# Human CLEC10A and a nanobody: what each mutation does at the modelled interface

The target is the human C-type lectin domain family 10 member A (CLEC10A), or one domain of it, and the binder is a nanobody.

Target sequence: GTSCPVNWVEHQDSCYWFSHSGMSWAEAEKYCQLKNAHLVVINSREEQNFVQKYLGSAYTWMGLSDPEGAWKWVDGTDYATGFQNWKPGQPDDWQGHGLGGGEDCAHFHPDGRWNDDVCQRPYHWVCEAGLG

Starting nanobody: QVQLVESGGGLVQPGGSLRLSCAASRSISSIYIVGWYRQAPGKERESVASHLLDGSLAYADSVKGRFTISRDNAKNTVYLQMNSLKPEDTAVYYCTTLNPERREQSWGQGTQVTVSS

Co-folded model of the target and the binder:
Amino acid sequence: GTSCPVNWVEHQDSCYWFSHSGMSWAEAEKYCQLKNAHLVVINSREEQNFVQKYLGSAYTWMGLSDPEGAWKWVDGTDYATGFQNWKPGQPDDWQGHGLGGGEDCAHFHPDGRWNDDVCQRPYHWVCEAGLG
Amino acid sequence: QVQLVESGGGLVQPGGSLRLSCAASRSISSIYIVGWYRQAPGKERESVASHLLDGSLAYADSVKGRFTISRDNAKNTVYLQMNSLKPEDTAVYYCTTLNPERREQSWGQGTQVTVSS
């Protein structure tokens, strides 16, 4: 059967690639798109649990952003009715970072919980693609 | 609060090199992400190079292969070696530290780098 590319990890019907360096959210999504993938979209607790095992100690971008005041997954999965795993008190709109604007992009903490942050900040990222 | 002081900027011709230094007022331990951002006139401040919490490095695509971030924890100093400089690298370069768990970010006052013939 179809298998994932070298250095991608297969889980159910998807392939996942975990970076070992950092990029801004926008550059990370562009990187994934060039690989015929997208930043990871978390559809379930099971998928969340799988992905978080590979995060190590890194802060890591996912495919969730709030460009127009509403959170949207990069693949069009409905945010409002979907799986969520925010840290208590998140998302907030922290303004004290000195980079302008608020926090518009979502990332994993090493423990797997979600936080919003300034999209230009360099974090690790995870790409996801369908099998075959 | 960590106080940060950048130095090493200046005027340089295209193709030249500069080494920026950033002295921190106290230990820049493994709980801080440290890095360099830059801001050109009329643009937003953008990440150039960072040392992330897990020890991995991040570089903007525009500087990969030309710039190298390093740190000397004994001297509480972060460096940016900039080689093969281009006019589009002209900007004020800022050193920064971030403790993401405590939502604490500190910035230096910046050092000007100008790449011009």
């Amino acid at each position: 059967g179809t298998s994932c590319p070298v250095n991608w990890v297969e889980h159910q019907d998807s392939c996942y690639w975990f970076s070992h360096s950092g990029m801004s959210w926008a550059e990370a999504e562009k990187y994934c798109q060039l690989k015929n993938a997208h930043l990871v979209v978390i559809n379930s607790r099971e998928e969340q649990n799988f992905v978080q095992k590979y995060l190590g100690s890194a802060y890591t971008w996912m495919g969730l952003s709030d460009p127009e005041g509403a959170w949207k997954w990069v693949d069009g999965t409905d945010y409002a009715t979907g799986f969520q795993n925010w840290k208590p008190g998140q998302p907030d709109d922290w303004q004290g970072h000195g980079l302008g604007g608020g926090e518009d992009c979502a990332h994993f903490h090493p423990d797997g919980r979600w936080n919003d942050d300034v999209c230009q900040r360099p974090y690790h990222w995870v790409c996801e693609a369908g099998l075959g | 609060q960590v106080q940060l002081v950048e130095s090493g900027g200046g005027l340089v011709q295209p193709g030249g090199s500069l080494r920026l230094s950033c002295a921190a007022s106290r230990s820049i331990s493994s709980i801080y992400i440290v890095g360099w951002y830059r801001q050109a006139p009329g643009k937003e401040r953008e990440s150039v190079a960072s040392h992330l919490l897990d020890g991995s490095l991040a570089y903007a695509d525009s500087v990969k292969g030309r710039f190298t971030i390093s740190r000397d924890n004994a001297k509480n100093t972060v460096y940016l070696q900039m080689n093969s400089l281009k006019p589009e690298d002209t900007a004020v370069y800022y050193c920064t530290t971030l403790n993401p768990e405590r939502r604490e970010q500190s910035w230096g006052q910046g050092t000007q780098v100008t790449v011009s013939s």

Every structure and every outcome below is computed; no affinity has been measured. Residues are numbered sequentially along each chain, not by an antibody scheme.

## Round 1: Glu101Tyr + Arg103Tyr

Once Glu101Tyr and Arg103Tyr are introduced, the predicted interaction between this binder and the target weakens sharply, so the starting design stays the incumbent. Both residues sit in CDR3. In the incumbent, Glu101 hydrogen-bonds to the target's Tyr59 and His109 and forms a salt bridge with its Lys87. Arg103 hydrogen-bonds to the target's Gln90 and Asn115, pairs with its Asp92 and Glu103, and lies against its Trp94. The model gives no reliable placement for either tyrosine. A plausible reason is that Tyr103 cannot supply the positive charge those acidic residues face, but this round cannot separate the two mutations.

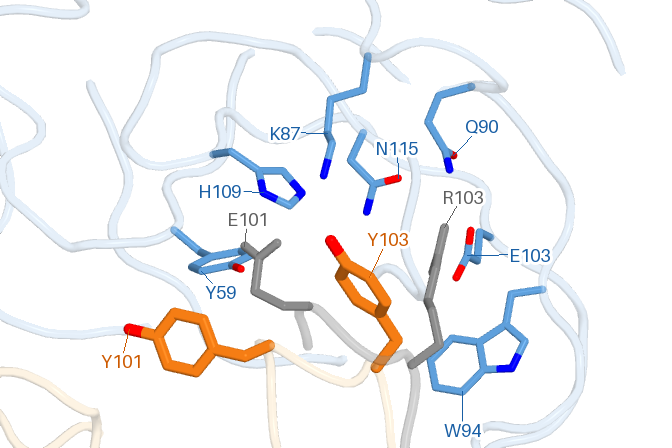
Glu101Tyr and Arg103Tyr laid onto the earlier design's pose, with the old side chains gray, the new ones orange and target residues, including Tyr59, Lys87, Trp94 and Glu103, blue. Dashes in these pictures mark polar contacts in a single prediction; a bond that most other predictions lack is treated as absent in the text.

## Round 2: Ser50Thr

Ser50Thr: no real change in predicted binding. The incumbent is still the starting design. Ser50, in CDR2, only grazes the target's Pro122, while Thr50 rests properly against it. Meanwhile the binder's framework residue Ser47 loses its own contact with that same proline. The likely reading is a swap: threonine's extra methyl group gains a little contact, and a neighbour gives a little up.

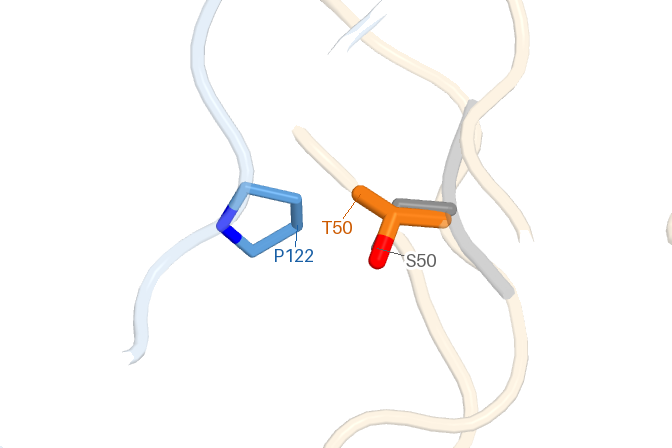
Ser50Thr beside the target's Pro122.

## Round 3: Arg103Leu

The predictions place Arg103Leu far below the incumbent, and it is not kept. This is a single change, so the drop belongs to position 103. Arginine there brings hydrogen bonds to the target's Gln90 and Asn115, salt bridges to its Asp92 and Glu103, and contact with the Trp94 ring. Leucine has no trustworthy modelled contacts to report. The inference is simple: leucine is greasy and uncharged, so it can answer neither the acidic residues nor the polar ones around this spot.

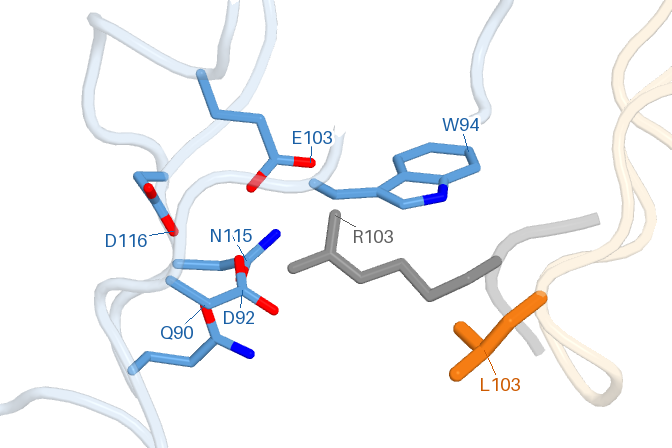
Arg103Leu laid onto the earlier design's pose, with the target's Gln90, Asp92, Trp94, Glu103, Asn115 and Asp116.

## Round 4: Ser50Asp + Ser56Thr

Ser50Asp and Ser56Thr together are likely, relative to the incumbent, strongly detrimental to binding the target. The starting design carries on. Both positions are in CDR2. Ser50 lies at the edge of the target's Pro122, and Ser56 hydrogen-bonds to the target's His124. With the pair in place, neither new side chain can be positioned with confidence, so there are no new contacts to compare. The old contacts don't explain so large a fall, and the round doesn't show which mutation is responsible.

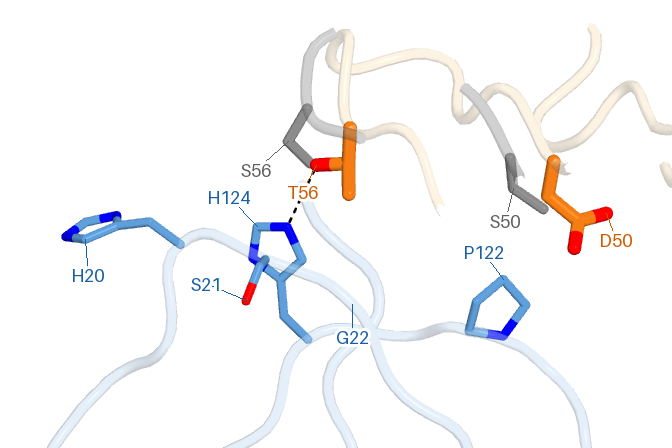
Ser50Asp and Ser56Thr near the target's His20, Ser21, Gly22, Pro122 and His124.

## Round 5: Arg103His

The Arg103His variant's predicted engagement with the target likely fades, a clear loss though not a collapse. The incumbent doesn't change. His103 still lies against the target's Trp94, as arginine does, but every hydrogen bond and salt bridge made by Arg103 is gone. That includes the pairings with the target's Asp92 and Glu103. Histidine is usually mostly neutral near physiological pH, so the likely problem is again a missing full positive charge, with the contact on Trp94 too little to make up for it.

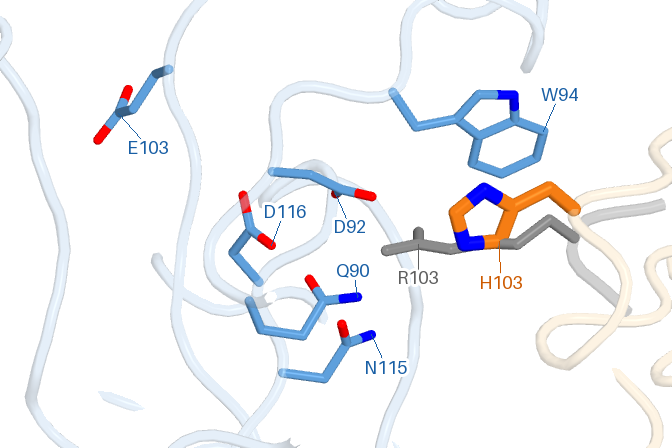
Arg103His with the target's Gln90, Asp92, Trp94, Glu103, Asn115 and Asp116.

## Round 6: Glu101Leu + Arg103Ile

Adding Glu101Leu and Arg103Ile to the binder should make binding much weaker, according to the model. The starting design remains in front. The pair swaps two charged CDR3 residues for two greasy ones. Glu101's salt bridge to the target's Lys87 and Arg103's salt bridges to its Asp92 and Glu103 have no possible equivalent in leucine or isoleucine, and neither replacement has a dependable modelled position. Isoleucine's lack of charge at 103 probably matters, as leucine's does there, but the share owed to Glu101Leu can't be read from this pair.

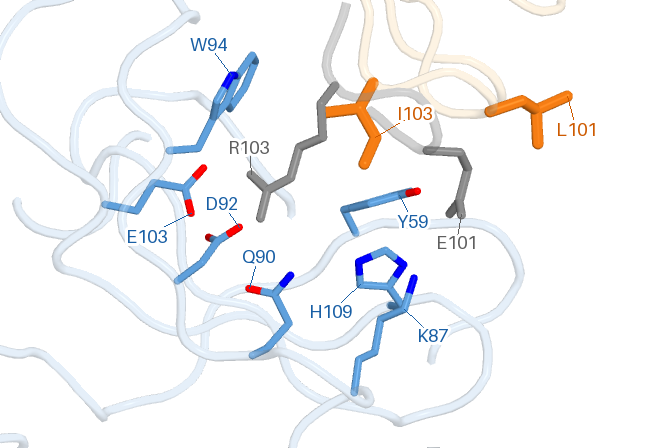
Glu101Leu and Arg103Ile laid onto the earlier design's pose, with target residues including Tyr59, Lys87, Asp92, Trp94 and His109.

## Round 7: Ser50Asp + Glu101Asp

Once Ser50Asp and Glu101Asp are introduced, the predicted interaction between this binder and the target persists essentially unaltered, and the incumbent is retained. Asp101 keeps the hydrogen bonds to the target's Tyr59 and His109 but loses the salt bridge to its Lys87. Asp50 now touches Pro122.

Other contacts shift too. The binder's Tyr32 reaches the target's Tyr59 and Tyr123, while Ser47 leaves Pro122, Leu53 leaves Tyr59 and Ala58 leaves Gly22. These gains and losses may roughly cancel. Asp50 is evidently tolerated in this combination.

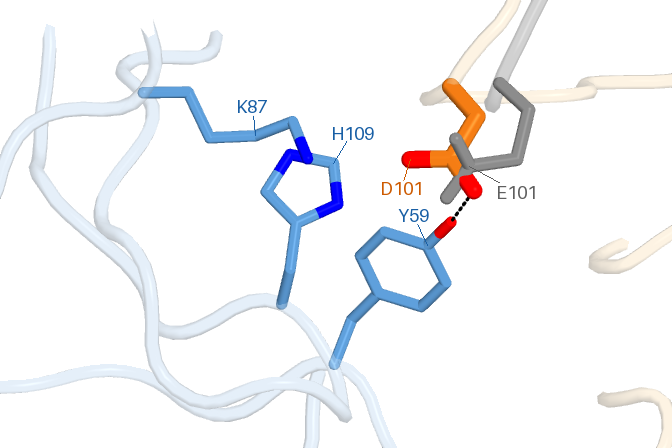
Glu101Asp with the target's Tyr59, Lys87 and His109.

## Round 8: Leu98Phe

Leu98Phe: a better binder, by prediction. It becomes the new incumbent. Position 98 is in CDR3, where leucine already sits against the target's Trp94 and Arg121. Phenylalanine touches the same two residues, so the contact list at this position doesn't change. One addition appears elsewhere: a backbone-to-backbone hydrogen bond between the binder's Leu57 and the target's Gly22. A reasonable inference is that a larger, aromatic side chain suits the neighbourhood of Trp94 better than leucine.

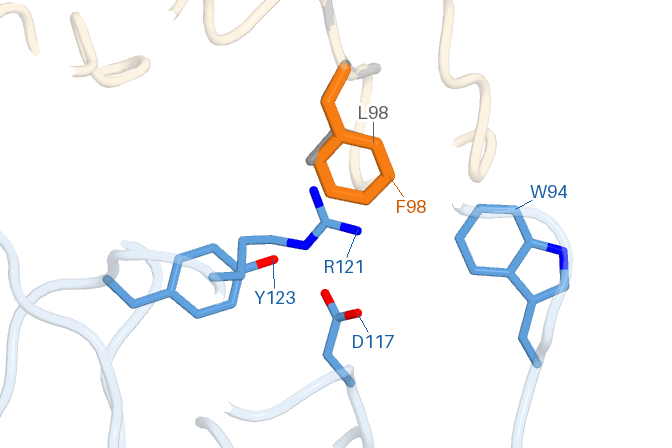
Leu98Phe with the target's Trp94, Asp117, Arg121 and Tyr123.

## Round 9: Gln105Tyr

The predictions place Gln105Tyr below the incumbent, so the Phe98 design is kept. Gln105, in CDR3, rests on the target's His97 and hydrogen-bonds to its Arg121. Tyr105 touches more of the surface: Trp94, Gly96 and His97, plus a hydrogen bond from its side chain to the backbone of Gly96. What it gives up is the link to Arg121. That loss is the likeliest reason for the drop, and it shows that a longer list of contacts needn't mean a better predicted binder.

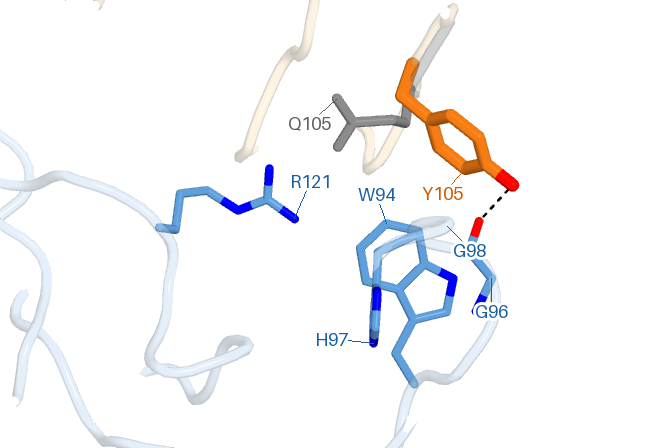
Gln105Tyr with the target's Trp94, Gly96, His97, Gly98 and Arg121.

## Round 10: Arg103Tyr + Gln105Thr

Arg103Tyr and Gln105Thr are likely, relative to the incumbent, strongly detrimental to binding the target. The Phe98 design stays. In that design Arg103 pairs with the target's Asp92 and Asp116, hydrogen-bonds to Gln90, Asn115 and the backbone of Asp116, and lies on Trp94. Gln105 holds Arg121 and touches His97. Neither replacement has a reliable modelled position. Losing the charge at 103 is a likely contributor, as in the other rounds that remove this arginine, but the effect of Gln105Thr remains unresolved.

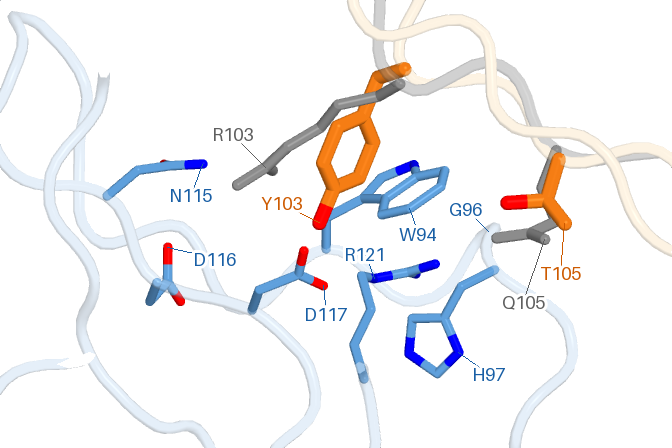
Arg103Tyr and Gln105Thr laid onto the earlier design's pose, with target residues including Trp94, His97, Asn115, Asp116 and Arg121.

## Round 11: Ala58Ser

The Ala58Ser variant's predicted engagement with the target likely fades, and the Phe98 design is still the one to beat. Ala58, in CDR2, sits against the target's Gly22 and Pro122. Ser58 keeps both contacts and even adds a hydrogen bond from its side chain to the backbone of Gly22. On paper that looks like a gain, so the contacts don't explain the result. The small, nonpolar alanine simply comes out ahead here.

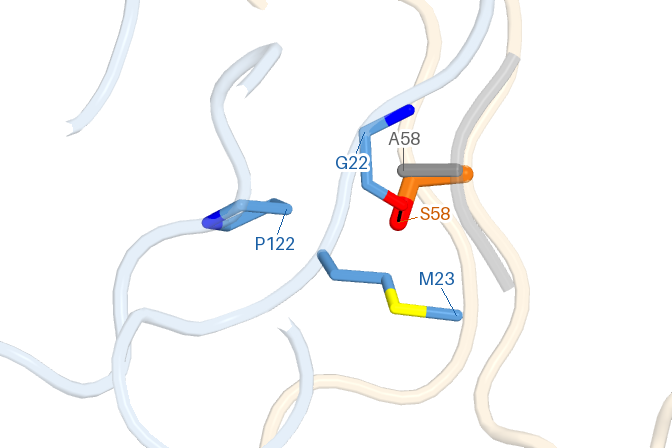
Ala58Ser with the target's Gly22, Met23 and Pro122.

## Round 12: Ile33Tyr + Asp54His

Adding Ile33Tyr and Asp54His to the binder should make binding much weaker, by the model's account, and the incumbent stands. In CDR1, Ile33 only skims the target's Tyr123, while Tyr33 leans on Pro122. In CDR2, Asp54 hydrogen-bonds to the target's His124, while His54 bonds to Ser57 instead.

The binder's Tyr32 gains contacts with Tyr59 and Tyr123, but Arg45 loses Leu99, Ser47 loses Pro122 and Leu53 loses Tyr59. The likely cause is this wider disruption, though the round doesn't say which mutation sets it off.

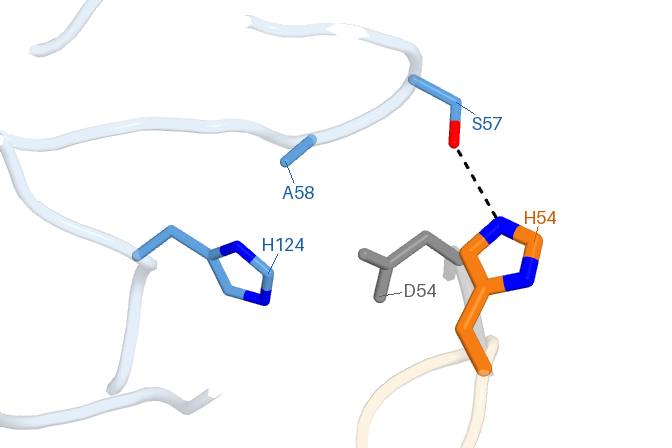
Asp54His with the target's Ser57, Ala58 and His124.

## Round 13: Ser56Ala + Gln105Glu

Once Ser56Ala and Gln105Glu are introduced, the predicted interaction between this binder and the target strengthens, and the double mutant takes over as incumbent. Ala56 gives up serine's hydrogen bond to the target's His124 and keeps only light contact nearby. Glu105 stays on His97, forms a salt bridge with Arg121 and hydrogen-bonds to the backbone of Gly98.

Elsewhere, the binder's Arg45 bonds to the Gly98 backbone, Leu52 meets Tyr123 and Asp54 touches His124, while Trp107 loses its bond to the His97 backbone. A negative charge facing Arg121 is the likely benefit, but the two mutations are not tested apart.

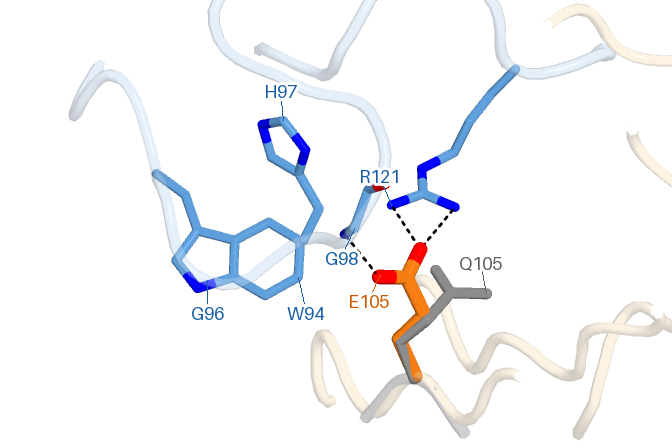
Gln105Glu with the target's Trp94, Gly96, His97, Gly98 and Arg121.

## Round 14: Ala56Thr

Ala56Thr: a worse binder, by prediction. The Ala56/Glu105 design is kept. Thr56 does make more of its own position, with a hydrogen bond to the target's His124 and contact with Ser21. Around it, though, the binder's Leu52 loses Tyr123, Leu57 loses its backbone hydrogen bond with Gly22, and Ala58 loses Pro122. The probable reading is that what threonine gains locally doesn't repay what the rest of CDR2 loses.

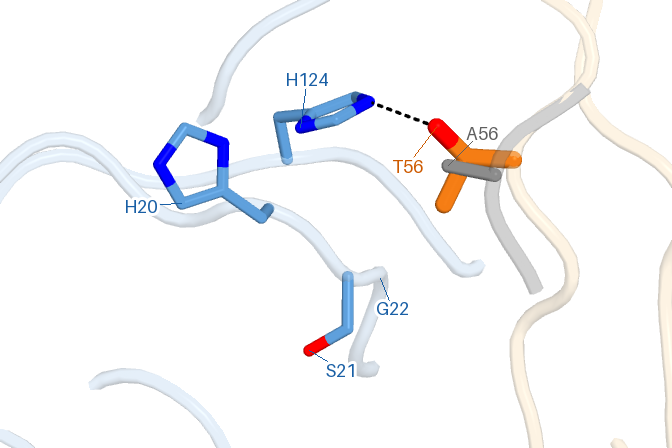
Ala56Thr with the target's His20, Ser21, Gly22 and His124.

## Round 15: Ala58Tyr + Glu105Lys

The predictions place Ala58Tyr plus Glu105Lys far below the incumbent, which is unchanged. Ala58 fits against the target's Gly22 and Pro122, and Glu105 forms the salt bridge with Arg121. Neither new side chain is placed with any confidence. Lysine would bring a positive charge towards the positive Arg121, which is a likely source of trouble. Tyrosine is also far bulkier than alanine, and the pair leaves the two effects tangled.

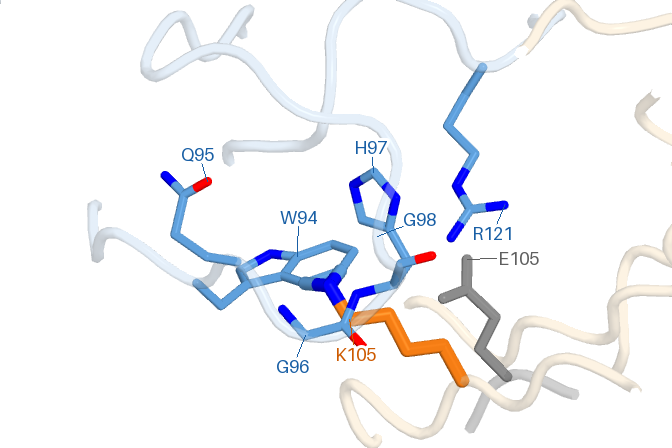
Glu105Lys with the target's Trp94, Gln95, Gly96, His97, Gly98 and Arg121.

## Round 16: Ile33Leu + Phe98Lys

Ile33Leu and Phe98Lys are likely, relative to the incumbent, detrimental to binding the target, and the Ala56/Glu105 design holds its place. Leu33 rests on the target's Pro122. Lys98 loses phenylalanine's contact with Trp94 and sits near Arg121, a like charge.

The whole binder shifts in the model: Tyr32 picks up Tyr59 and Tyr123, while Tyr37 loses Leu99, Arg45 loses the Gly98 backbone and Leu52 loses Tyr123. Charge repulsion at 98 is a fair inference, with Ile33Leu's part unknown.

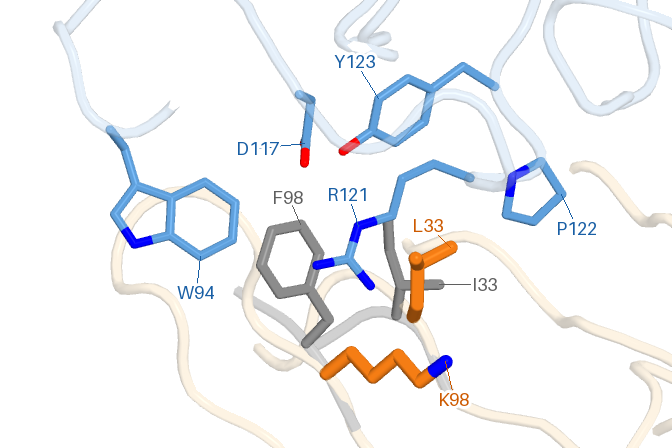
Ile33Leu and Phe98Lys with the target's Trp94, Asp117, Arg121, Pro122 and Tyr123.

## Round 17: Glu101Leu

The Glu101Leu variant's predicted engagement with the target likely remains steady, so there is no reason to replace the incumbent. That is striking from the contacts alone. Glu101 hydrogen-bonds to the target's Tyr59 and His109 and forms a salt bridge with Lys87, whereas Leu101 makes only faint contact with the first two. The contacts don't explain why so little changes. It appears that these polar links add little to the prediction in this design.

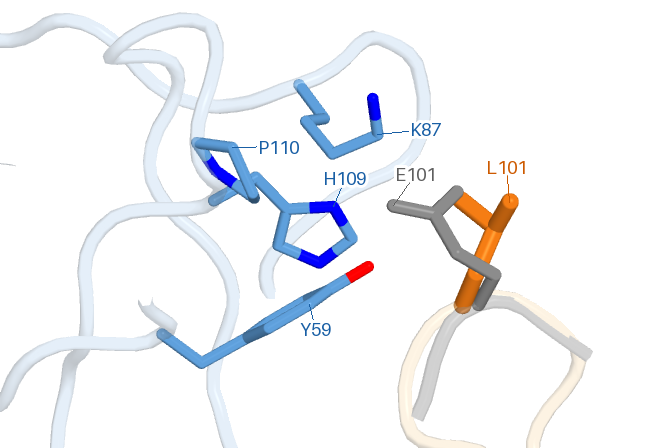
Glu101Leu with the target's Tyr59, Lys87, His109 and Pro110.

## Round 18: Ser30Asn + Ala56Gly

Adding Ser30Asn and Ala56Gly to the binder should make binding weaker, by prediction, and the incumbent survives. Position 30, in CDR1, has no steady contact with the target as serine or as asparagine. Gly56 keeps only a slight touch on His20, where Ala56 also reaches Ser21 and His124, and the binder's Leu52 loses Tyr123. The loss of contact around CDR2 is the likelier cause, though the pair is never split.

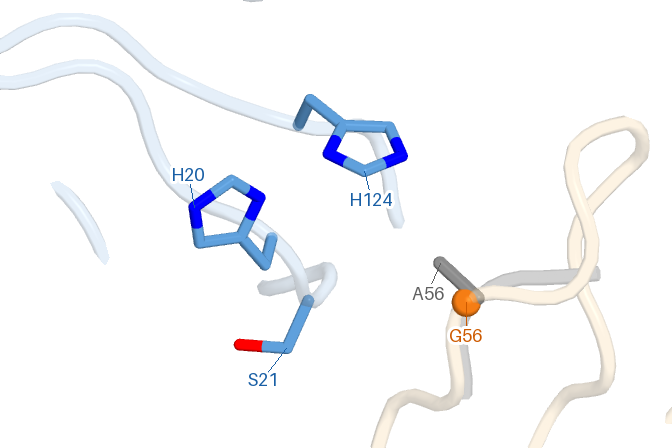
Ala56Gly with the target's His20, Ser21 and His124.

## The overall best design

The best design is the one from round 13. It carries Leu98Phe, Ser56Ala and Gln105Glu, and it is predicted to be far better than the starting nanobody.

Final nanobody: QVQLVESGGGLVQPGGSLRLSCAASRSISSIYIVGWYRQAPGKERESVASHLLDGALAYADSVKGRFTISRDNAKNTVYLQMNSLKPEDTAVYYCTTFNPERREESWGQGTQVTVSS

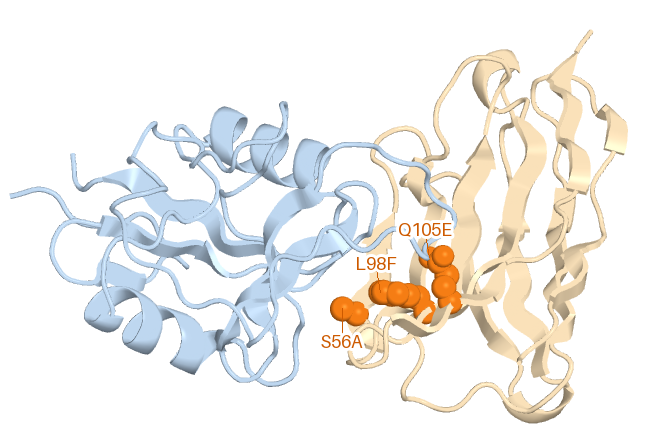
The whole final complex, with the target pale blue, the binder pale orange and the side chains that differ from the start shown as orange spheres.

## What this target wants from a binder

The predictions favor a CDR3 that matches the target's charges. Position 103 matters most: keep arginine, facing the target's Asp92 and Asp116 and lying on Trp94. Leucine and histidine both lose ground alone, and tyrosine and isoleucine do so in combinations. Lysine is untested there, so whether charge alone would be enough is open.

At 105, favor a side chain that can engage the target's Arg121. Glutamate looks best, though it arrived alongside Ser56Ala. Tyrosine is worse, and threonine and lysine appear only in failing pairs. At 98, favor phenylalanine beside Trp94, and be wary of a positive charge so close to Arg121.

CDR2 seems to want small residues at two places. At 58, alanine beats serine, and tyrosine sits in a pair that does badly. At 56, alanine beats threonine and probably glycine, even without a hydrogen bond to His124. Asp54 is worth keeping as a partner for His124, although its only replacement was tested with a second mutation.

Position 101 is more forgiving: leucine alone is neutral, and aspartate is tolerated alongside Ser50Asp. Position 50 accepts threonine, and aspartate in one pair but not another. Ile33 is best left alone until its replacements are tested singly.

The broader lesson is to avoid judging a mutation by its own new contacts. Tyr105, Ser58 and Thr56 all gain some, and all are predicted to be worse.